Engineer: The target is a phage transcriptional activator of the RinA family, from Lactobacillaceae.

Its sequence is: MADYKDRILKAYFTGKMALAIKQRAFNVKHGHNTQDDINRGIHAQNTISRQAETQIAVIDGDPYINATREAMEYISEWLEVFDELDQQIIKLRYTGHSWVNIEQRLLISKSAGQRRLNESKTWLVLDNSYLLGIRS

The starting design, a 68-residue minibinder, is: SQYELLIEQIELVLEHVDSEEDREALEELLEEVEALDAEGGSDDDESFIRAVRKFLKEVMRKIFRRRA

The predicted pose of the binder on its target:
């Protein structure tokens, strides 16, 4: 059964979070710029430089991009807490491998693998608010 | 808020910590984060939050090393 932790981890390990950040940054950058050319009092060649600085500030202040980057950093640090076997279970499970495949690669039973994965998931403390890339 | 997530993380680690020294440090840290949360969540201190997460990671590694 997929819960919100499964959706987040799938998005992280399949690269959907990273892709969604790039897509969001593009949309925010271009949507913000549509009316800057009406800059009535700005005729200096510094206008282009200041528009670039404004775009960077809008991206840096975007709650969706920031929350998603923080979640990715948190997940990478969370993963490092576990031993190599648990890390392999997590990586294989959330990149689309079946339990049969995982059992054969890692020489563990399904029940042992599920138990280790479920324990790892209890330690993941994360809010899904503003997270990009978790809907598929 | 970020402080609410830290509180939940600290409380989870406290349930499993064996060291009295680490428990006391975590309890003091919990009180500090709870006070920051009560002041309102709009003034996040990224460097403090990052430091708390690093400490939590170190304590969690001790816990999981004993289980391995």
């Amino acid at each position: 059964m997929a819960d919100y932790k499964d959706r987040i981890l799938k998005a992280y390990f399949t690269g959907k979070m990273a892709l969604a950040i790039k897509q969001r940054a593009f949309n925010v950058k271009h949507g913000h710029n549509t009316q800057d050319d009406i800059n009535r009092g700005i005729h200096a060649q510094n206008t282009i430089s200041r528009q670039a600085e404004t775009q960077i500030a809008v991206i840096d202040g975007d709650p969706y991009i920031n929350a998603t980057r923080e979640a990715m950093e948190y997940i990478s640090e969370w993963l490092e807490v576990f031993d190599e076997l648990d890390q392999q279970i997590i990586k294989l499970r959330y990149t689309g491998h079946s339990w049969v495949n995982i059992e054969q690669r890692l020489l563990i039973s399904k029940s042992a693998g599920q138990r280790r994965l479920n324990e790892s998931k209890t330690w993941l403390v994360l809010d899904n608010s503003y997270l990009l890339g978790i809907r598929s | 808020s970020q402080y609410e997530l830290l509180i939940e993380q600290i409380e989870l680690v406290l349930e499993h910590v064996d060291s009295e020294e680490d428990r006391e440090a975590l309890e003091e840290l919990l009180e500090e984060v709870e006070a920051l949360d009560a002041e309102g969540g709009s003034d996040d201190d990224e460097s403090f939050i990052r430091a708390v997460r690093k400490f939590l990671k170190e304590v969690m590694r001790k816990i999981f090393r004993r289980r391995a």

What is the site like?

Analyst: It combines acidic residues, including E70, E73, E77 and E80, with nonpolar ones such as V81, F82, W123 and V125. The binder faces it with helices 1 and 3. Every residue we discuss numbered 70 or above is the target's, and the rest are the binder's. All structures and outcomes here are computed predictions, with no laboratory measurement behind them.

Engineer: In helix 1, L12 rests against the target's W123. Does the L12S variant outperform the starting design at binding?

Analyst: No, it is predicted to underperform. It has no reliable pose, but serine is small and polar, so it probably covers the tryptophan ring less well than leucine.

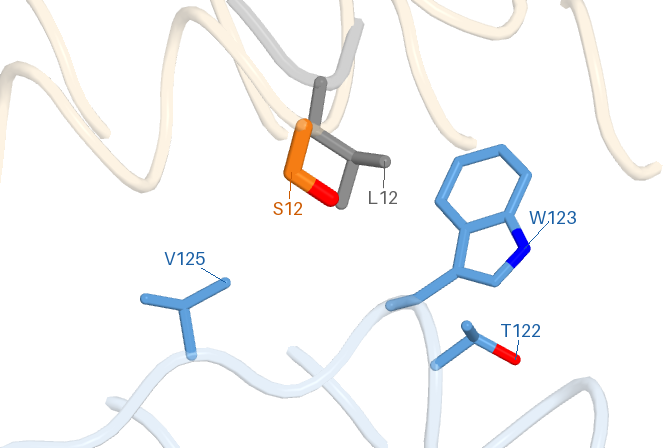
L12S near target T122, W123 and V125, with the old side chain gray, the new one orange and target residues blue. Each close-up shows one of several predicted models, with close polar atoms joined by dashes; the discussion ignores those that don't recur across predictions.

Engineer: L5 touches the target's L126, R61 pairs with E80 and touches V81, and F64 lies against V81, F82 and W123. Would L5N, R61K and F64P make the binder better?

Analyst: Probably not; it looks far worse, and its placement is uncertain. Proline may disrupt helix 3 and asparagine may give up nonpolar contact, but their effects can't be separated.

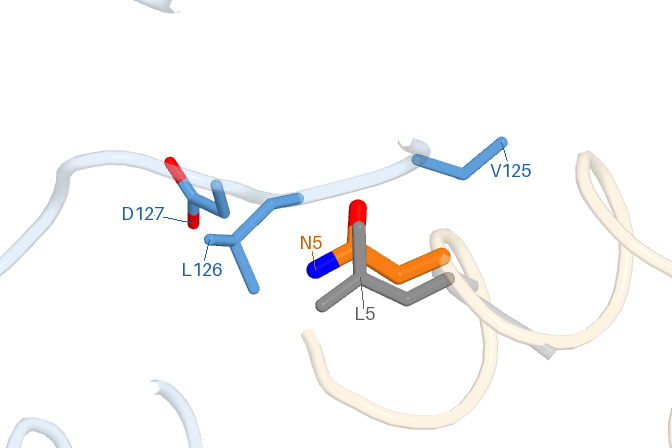
L5N, laid onto the earlier design's pose, beside target V125, L126 and D127.

Engineer: H16 also leans on the target's W123. How's binding affected by H16I, with L5Y and F64L at those same nonpolar contacts?

Analyst: Very negatively, in the prediction. No trustworthy pose emerges, so contacts can't explain it. The replacements are largely hydrophobic, which suggests that hydrophobicity alone isn't enough.

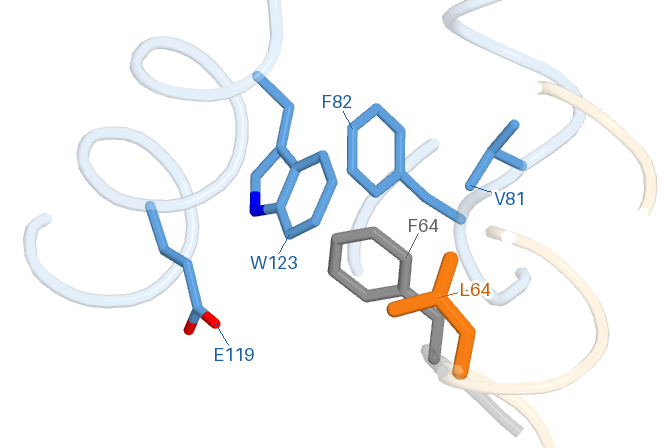
F64L, overlaid on the earlier design's pose, with target V81, F82, E119 and W123.

Engineer: V13 only grazes W123, which L12 and F64 both press against. Might a variant with L12F, V13T and F64R be expected to bind more poorly?

Analyst: Yes, poorer binding is expected. The pose is unresolved, though arginine's charge could be costly in a nonpolar patch.

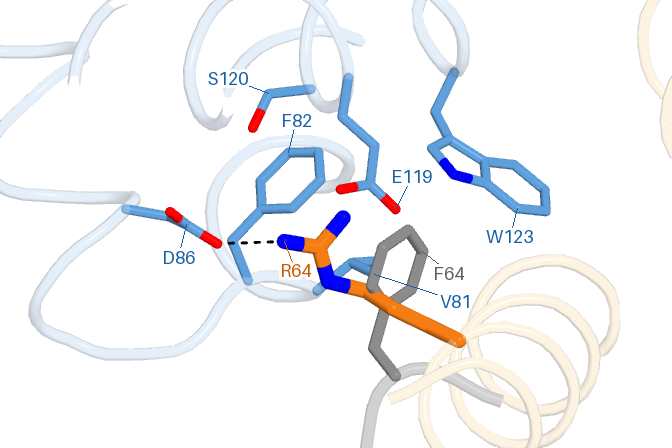
F64R among target V81, F82, D86, E119 and W123.

Engineer: In helix 3, M60 sits against the target's V81 and W123. Does the M60A variant outperform the starting design?

Analyst: No, they are predicted to perform alike, so the start stays. Alanine touches the same residues, and R65 gains a hydrogen bond to the backbone of E80. Methionine's length seems dispensable.

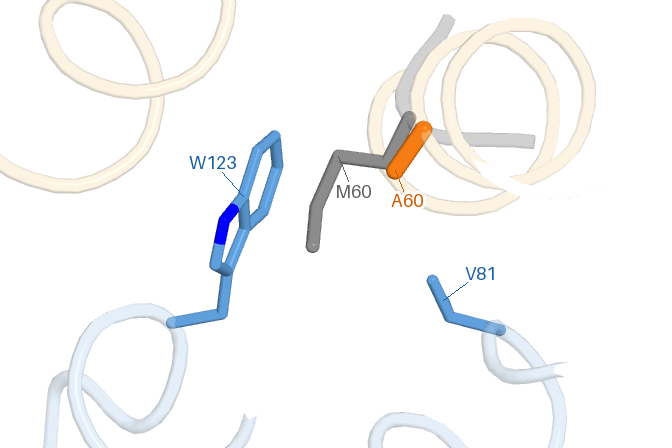
M60A beside target V81 and W123.

Engineer: Q2 hydrogen-bonds to the target's E70, while Q9 touches V125 and hydrogen-bonds to its backbone. Would Q2R and Q9R, with M60E at the V81 and W123 contact, make the binder better?

Analyst: Probably, yes, by a large margin, and this becomes the current lead. R2 lies against E70 and forms a salt bridge with it, R9 rests on Y74 and V125, and E60 still meets V81 and W123. Arginine plausibly offers both charge for the acidic surface and a long chain for packing, but no single mutation can take the credit.

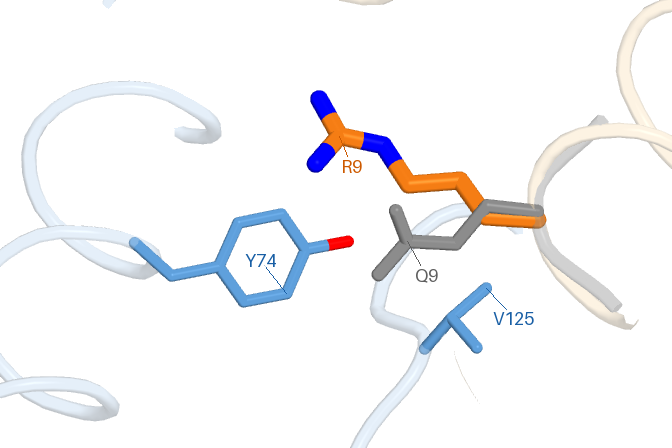
Q9R beside target Y74 and V125.

Engineer: V13 hardly reaches W123, and A68, in the binder's terminal loop, has no stable contact. How's binding affected by V13A with A68R?

Analyst: Positively, the prediction says, and both carry forward. A13 remains marginal, while R68 forms salt bridges with the target's D86 and E119 and lies against the like-charged R116. F64 gains contact with D86, R65 hydrogen-bonds to the backbone of V81 and F82, and L5 loses D127. The new charge pairs may outweigh any repulsion from R116.

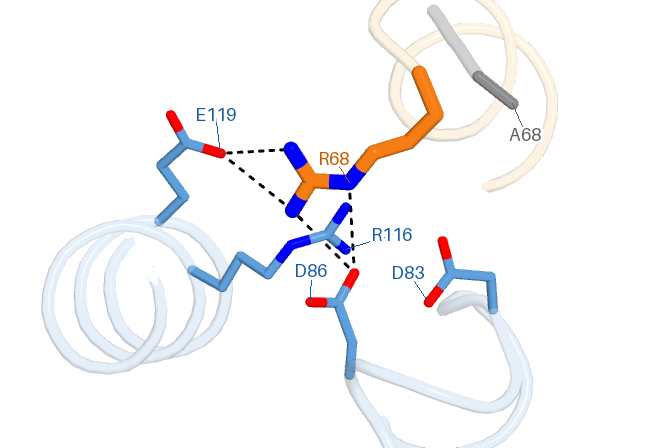
A68R among target D83, D86, R116 and E119.

Engineer: R50 in helix 3 makes a salt bridge with the target's E73. Might the R50Y variant be expected to bind more poorly?

Analyst: Yes, poorer binding is expected. Tyrosine finds no lasting contact, and F64 loses D86. Removing a positive charge opposite the acidic stretch is the likely cost.

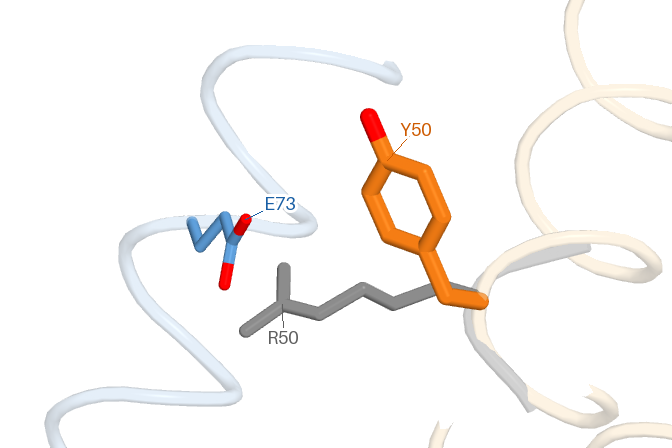
R50Y near target E73.

Engineer: R9 rests on Y74 and V125, and R68 pairs with D86 and E119. Does the variant with R9W and R68Q outperform the current lead?

Analyst: No, it is predicted to underperform badly. W9 keeps the same neighbors, but Q68 disengages and the binder shifts. K57 gains a salt bridge with E77, while R50 loses its bridge to E73, R2 its packing against E70, and E8 its contact with V125. Losing the terminal charge pairs may contribute, as may tryptophan's bulk.

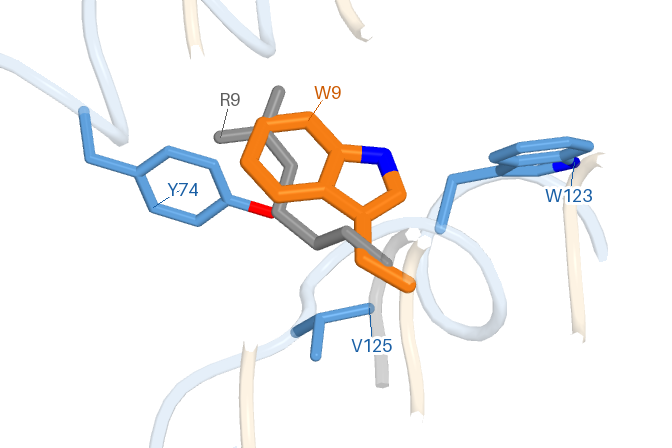
R9W beside target Y74, W123 and V125.

Engineer: R2 pairs with E70, L12 covers W123, and F64 now touches F82 and D86. Would R2E, L12R and F64L make the binder better?

Analyst: Probably not; it looks far worse. E2 makes only a backbone hydrogen bond to E70. R12 touches W123 and bonds to the backbone of T122, and L64 meets F82 and W123. R9 trades V125 for a salt bridge with E77, while R50 loses its bridge to E73 and R53 its bridge to E70. Reversing the charge beside E70 and putting a charge against W123 are both plausible penalties.

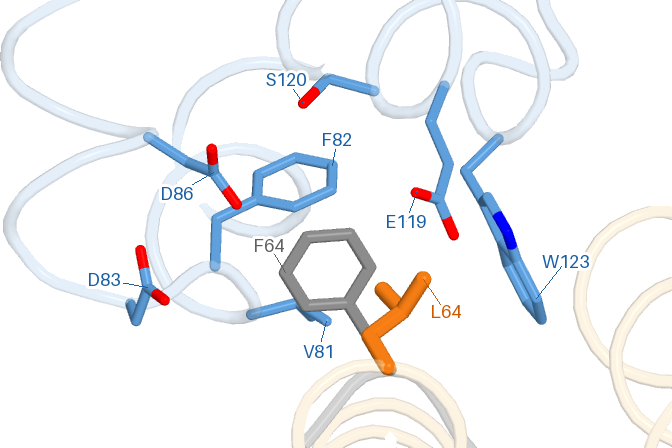
F64L among target V81, F82, D86, E119 and W123.

Engineer: Staying with F64 and its contacts to F82 and D86, how's binding affected by F64I alone?

Analyst: Positively, as modelled, and this is now the current lead. I64 nestles against V81, F82 and W123, and R61 picks up V81 as E60 lets go of it. A compact, branched side chain seems to fit this patch better than the ring. Leucine appears only alongside other mutations, so those variants don't tell us whether it could serve too.

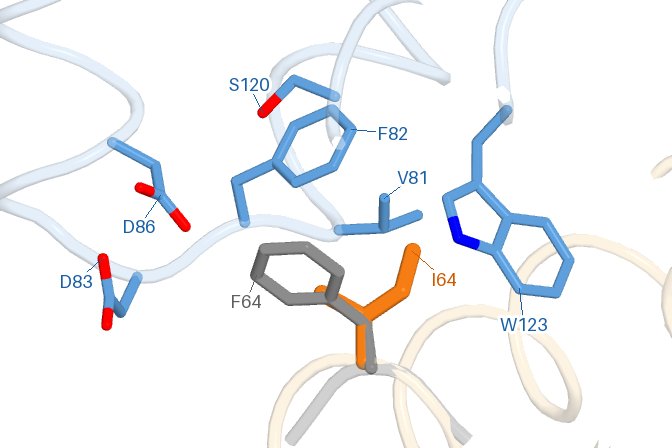
F64I among target V81, F82, D86 and W123.

Engineer: A13 just brushes the target's W123. Might the A13N variant be expected to bind more poorly?

Analyst: No; predicted binding is similar, and the lead stays. Asparagine is equally peripheral, although L12 loses contact with T122. This position probably contributes little directly.

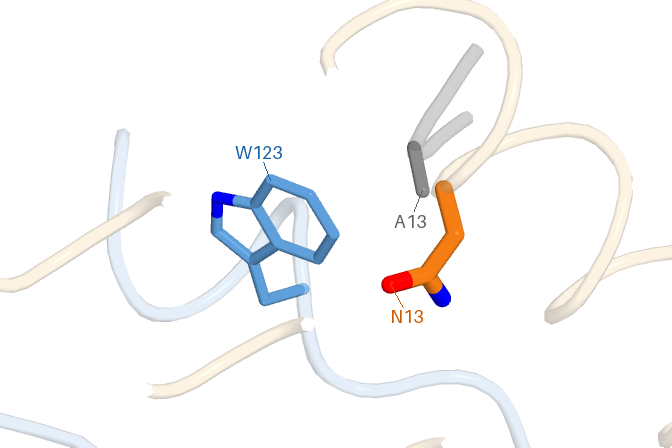
A13N near target W123.

Engineer: L5 touches L126, R9 touches Y74 and V125, and E60 touches W123. Does the variant with L5M, R9K and E60M outperform the current lead?

Analyst: No, it is predicted to fall far short. Yet those contacts all persist, M5 adds D127, and the only loss is L12's contact with T122, which A13N also loses without evident harm. The contacts don't explain this drop.

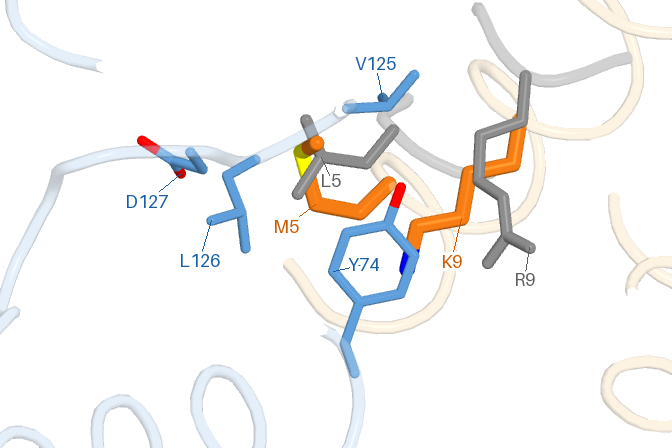
L5M and R9K beside target Y74, V125, L126 and D127.

Engineer: R53 in helix 3 forms salt bridges with E70, E73 and E77, while A13 sits at the fringe of W123. Would A13V with R53K make the binder better?

Analyst: Probably not; it looks unchanged. V13 stays at the fringe, K53 has no settled partner, R2 loses its bridge to E70, and L12 loses T122. Since restoring valine seems harmless here, A68R may be the more useful half of the earlier V13A and A68R pair.

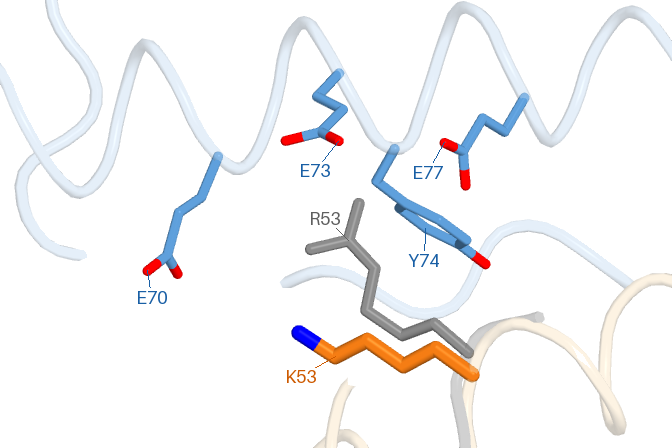
R53K facing target E70, E73, Y74 and E77.

Engineer: How's binding affected by R53K alone, opposite those same glutamates?

Analyst: It isn't, really, according to the prediction. Lysine bridges only to E70, and K57 gains contact with V81. Again R2 loses its bridge and L12 loses T122. The wider reach of R53 appears unnecessary, though the lead keeps it.

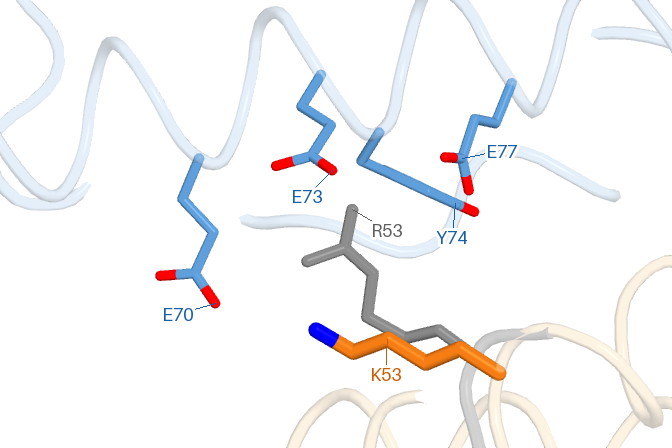
R53K near target E70, E73, Y74 and E77.

Engineer: R2 pairs with E70, R9 lies on Y74 and V125, and I64 meets V81, F82 and W123. Might a variant with R2V, R9F and I64W be expected to bind more poorly?

Analyst: Yes, much poorer binding is expected, with no dependable pose. Tryptophan may crowd the patch that isoleucine fits, and removing the arginines may reduce attraction to the acidic surface.

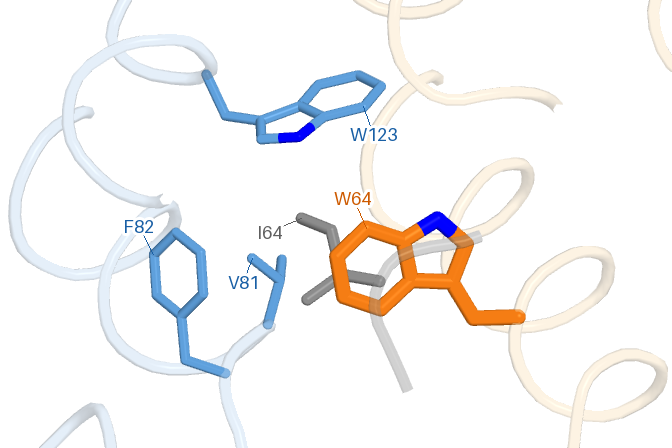
I64W, superimposed on the earlier design's pose, with target V81, F82 and W123.

Engineer: Take R53N at the glutamate contacts and I64V at that nonpolar patch. Does this variant outperform the current lead?

Analyst: No, their computed performance is alike. N53 makes no persistent contact, while V64 keeps V81, F82 and W123. K57 gains a bridge to E77, perhaps compensating for R53, and E60 regains V81. Valine probably works because it branches like isoleucine.

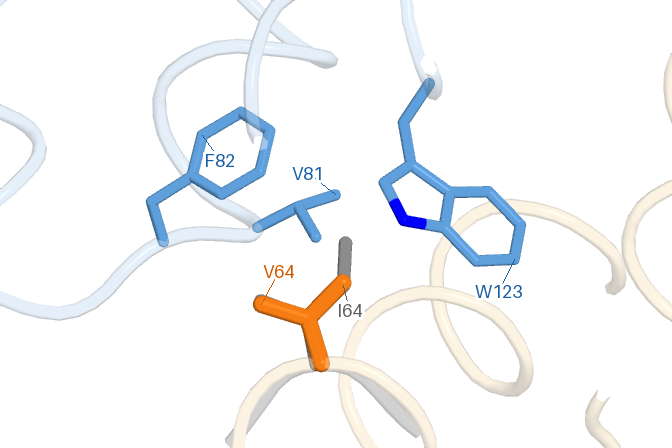
I64V beside target V81, F82 and W123.

Engineer: R61 leans on V81, and R53 still pairs with E70, E73 and E77 in the lead. Would R53A with R61V make the binder better?

Analyst: Probably not; it looks about the same. A53 loses those salt bridges, K57 again pairs with E77, and V61 keeps V81. Nonpolar contact may be all that position 61 needs to supply here.

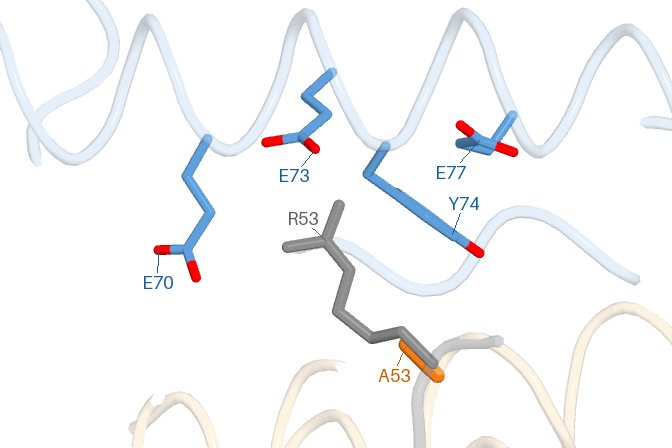
R53A facing target E70, E73, Y74 and E77.

Engineer: R67 in the terminal loop scarcely meets E119. How's binding affected by R67W, together with R9K at Y74 and V125 and R53E at the glutamates?

Analyst: Negatively, and the predicted loss is large. W67 lies against E119 and W123, K9 keeps its neighbors, and E53 has no stable partner. R2 loses its bridge to E70, K57 stops packing against E77 and E80, and R68 comes near the target's like-charged R115. Since position 53 tolerates lysine, asparagine and alanine, repulsion of the new glutamate is a reasonable suspect. But R9K also appears in another much poorer variant, and R67W can't be cleared.

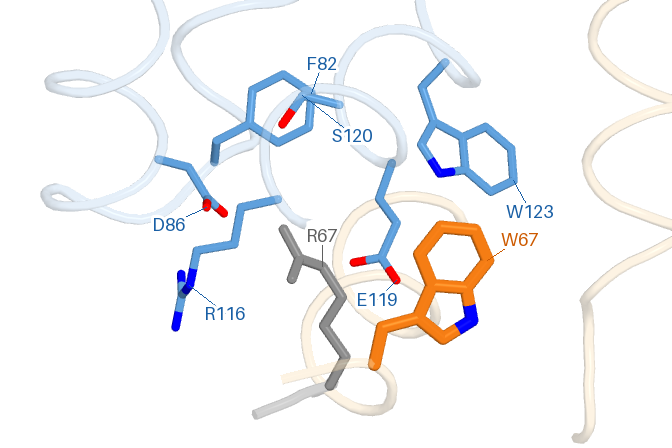
R67W among target F82, D86, R116, E119 and W123.

Engineer: Which design comes out best overall?

Analyst: The one carrying Q2R, Q9R, V13A, M60E, F64I and A68R. It is predicted to bind far better than the start, with a confidently modelled interface.

Its sequence is: SRYELLIERIELALEHVDSEEDREALEELLEEVEALDAEGGSDDDESFIRAVRKFLKEVERKIIRRRR

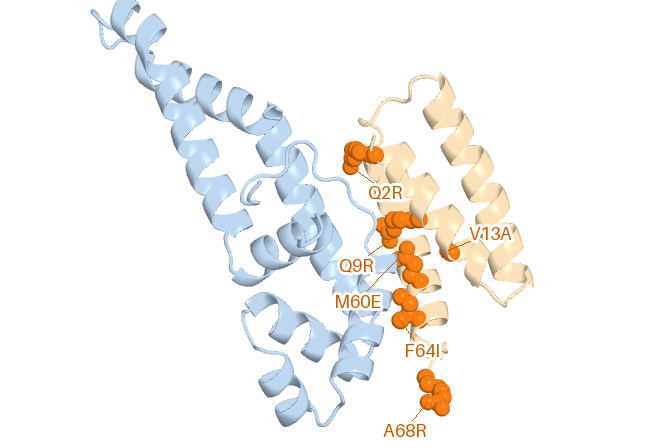
The final complex, with the target pale blue, the binder pale orange and side chains that differ from the start as orange spheres.

Engineer: So what does this target want from a binder?

Analyst: The predictions favor well-fitted nonpolar contact around the target's V81, F82 and W123. The clearest preferences are leucine over serine at binder position 12, and isoleucine at 64, where valine also seems acceptable. H16, E60 and I63 help surround W123, while L5, E8 and R9 cover V125 and L126, and R65 hydrogen-bonds to the target's backbone from E80 to F82.

They also favor positive charge around that patch. Arginine is preferred to tyrosine at 50, and arginines at 2, 9 and 68 arrive in improved variants, although none of those is tested alone. The salt bridges of R50 and R68 appear in an earlier lead and are less certain in the final complex. Positions 13, 53 and 61 look more forgiving, even though R53 seems so well connected.

The predictions argue against serine at 12 and against losing R50. More tentatively, because the evidence comes from combined mutations, they discourage acidic residues at 2 or 53, replacing R9, and proline, arginine or tryptophan at 64.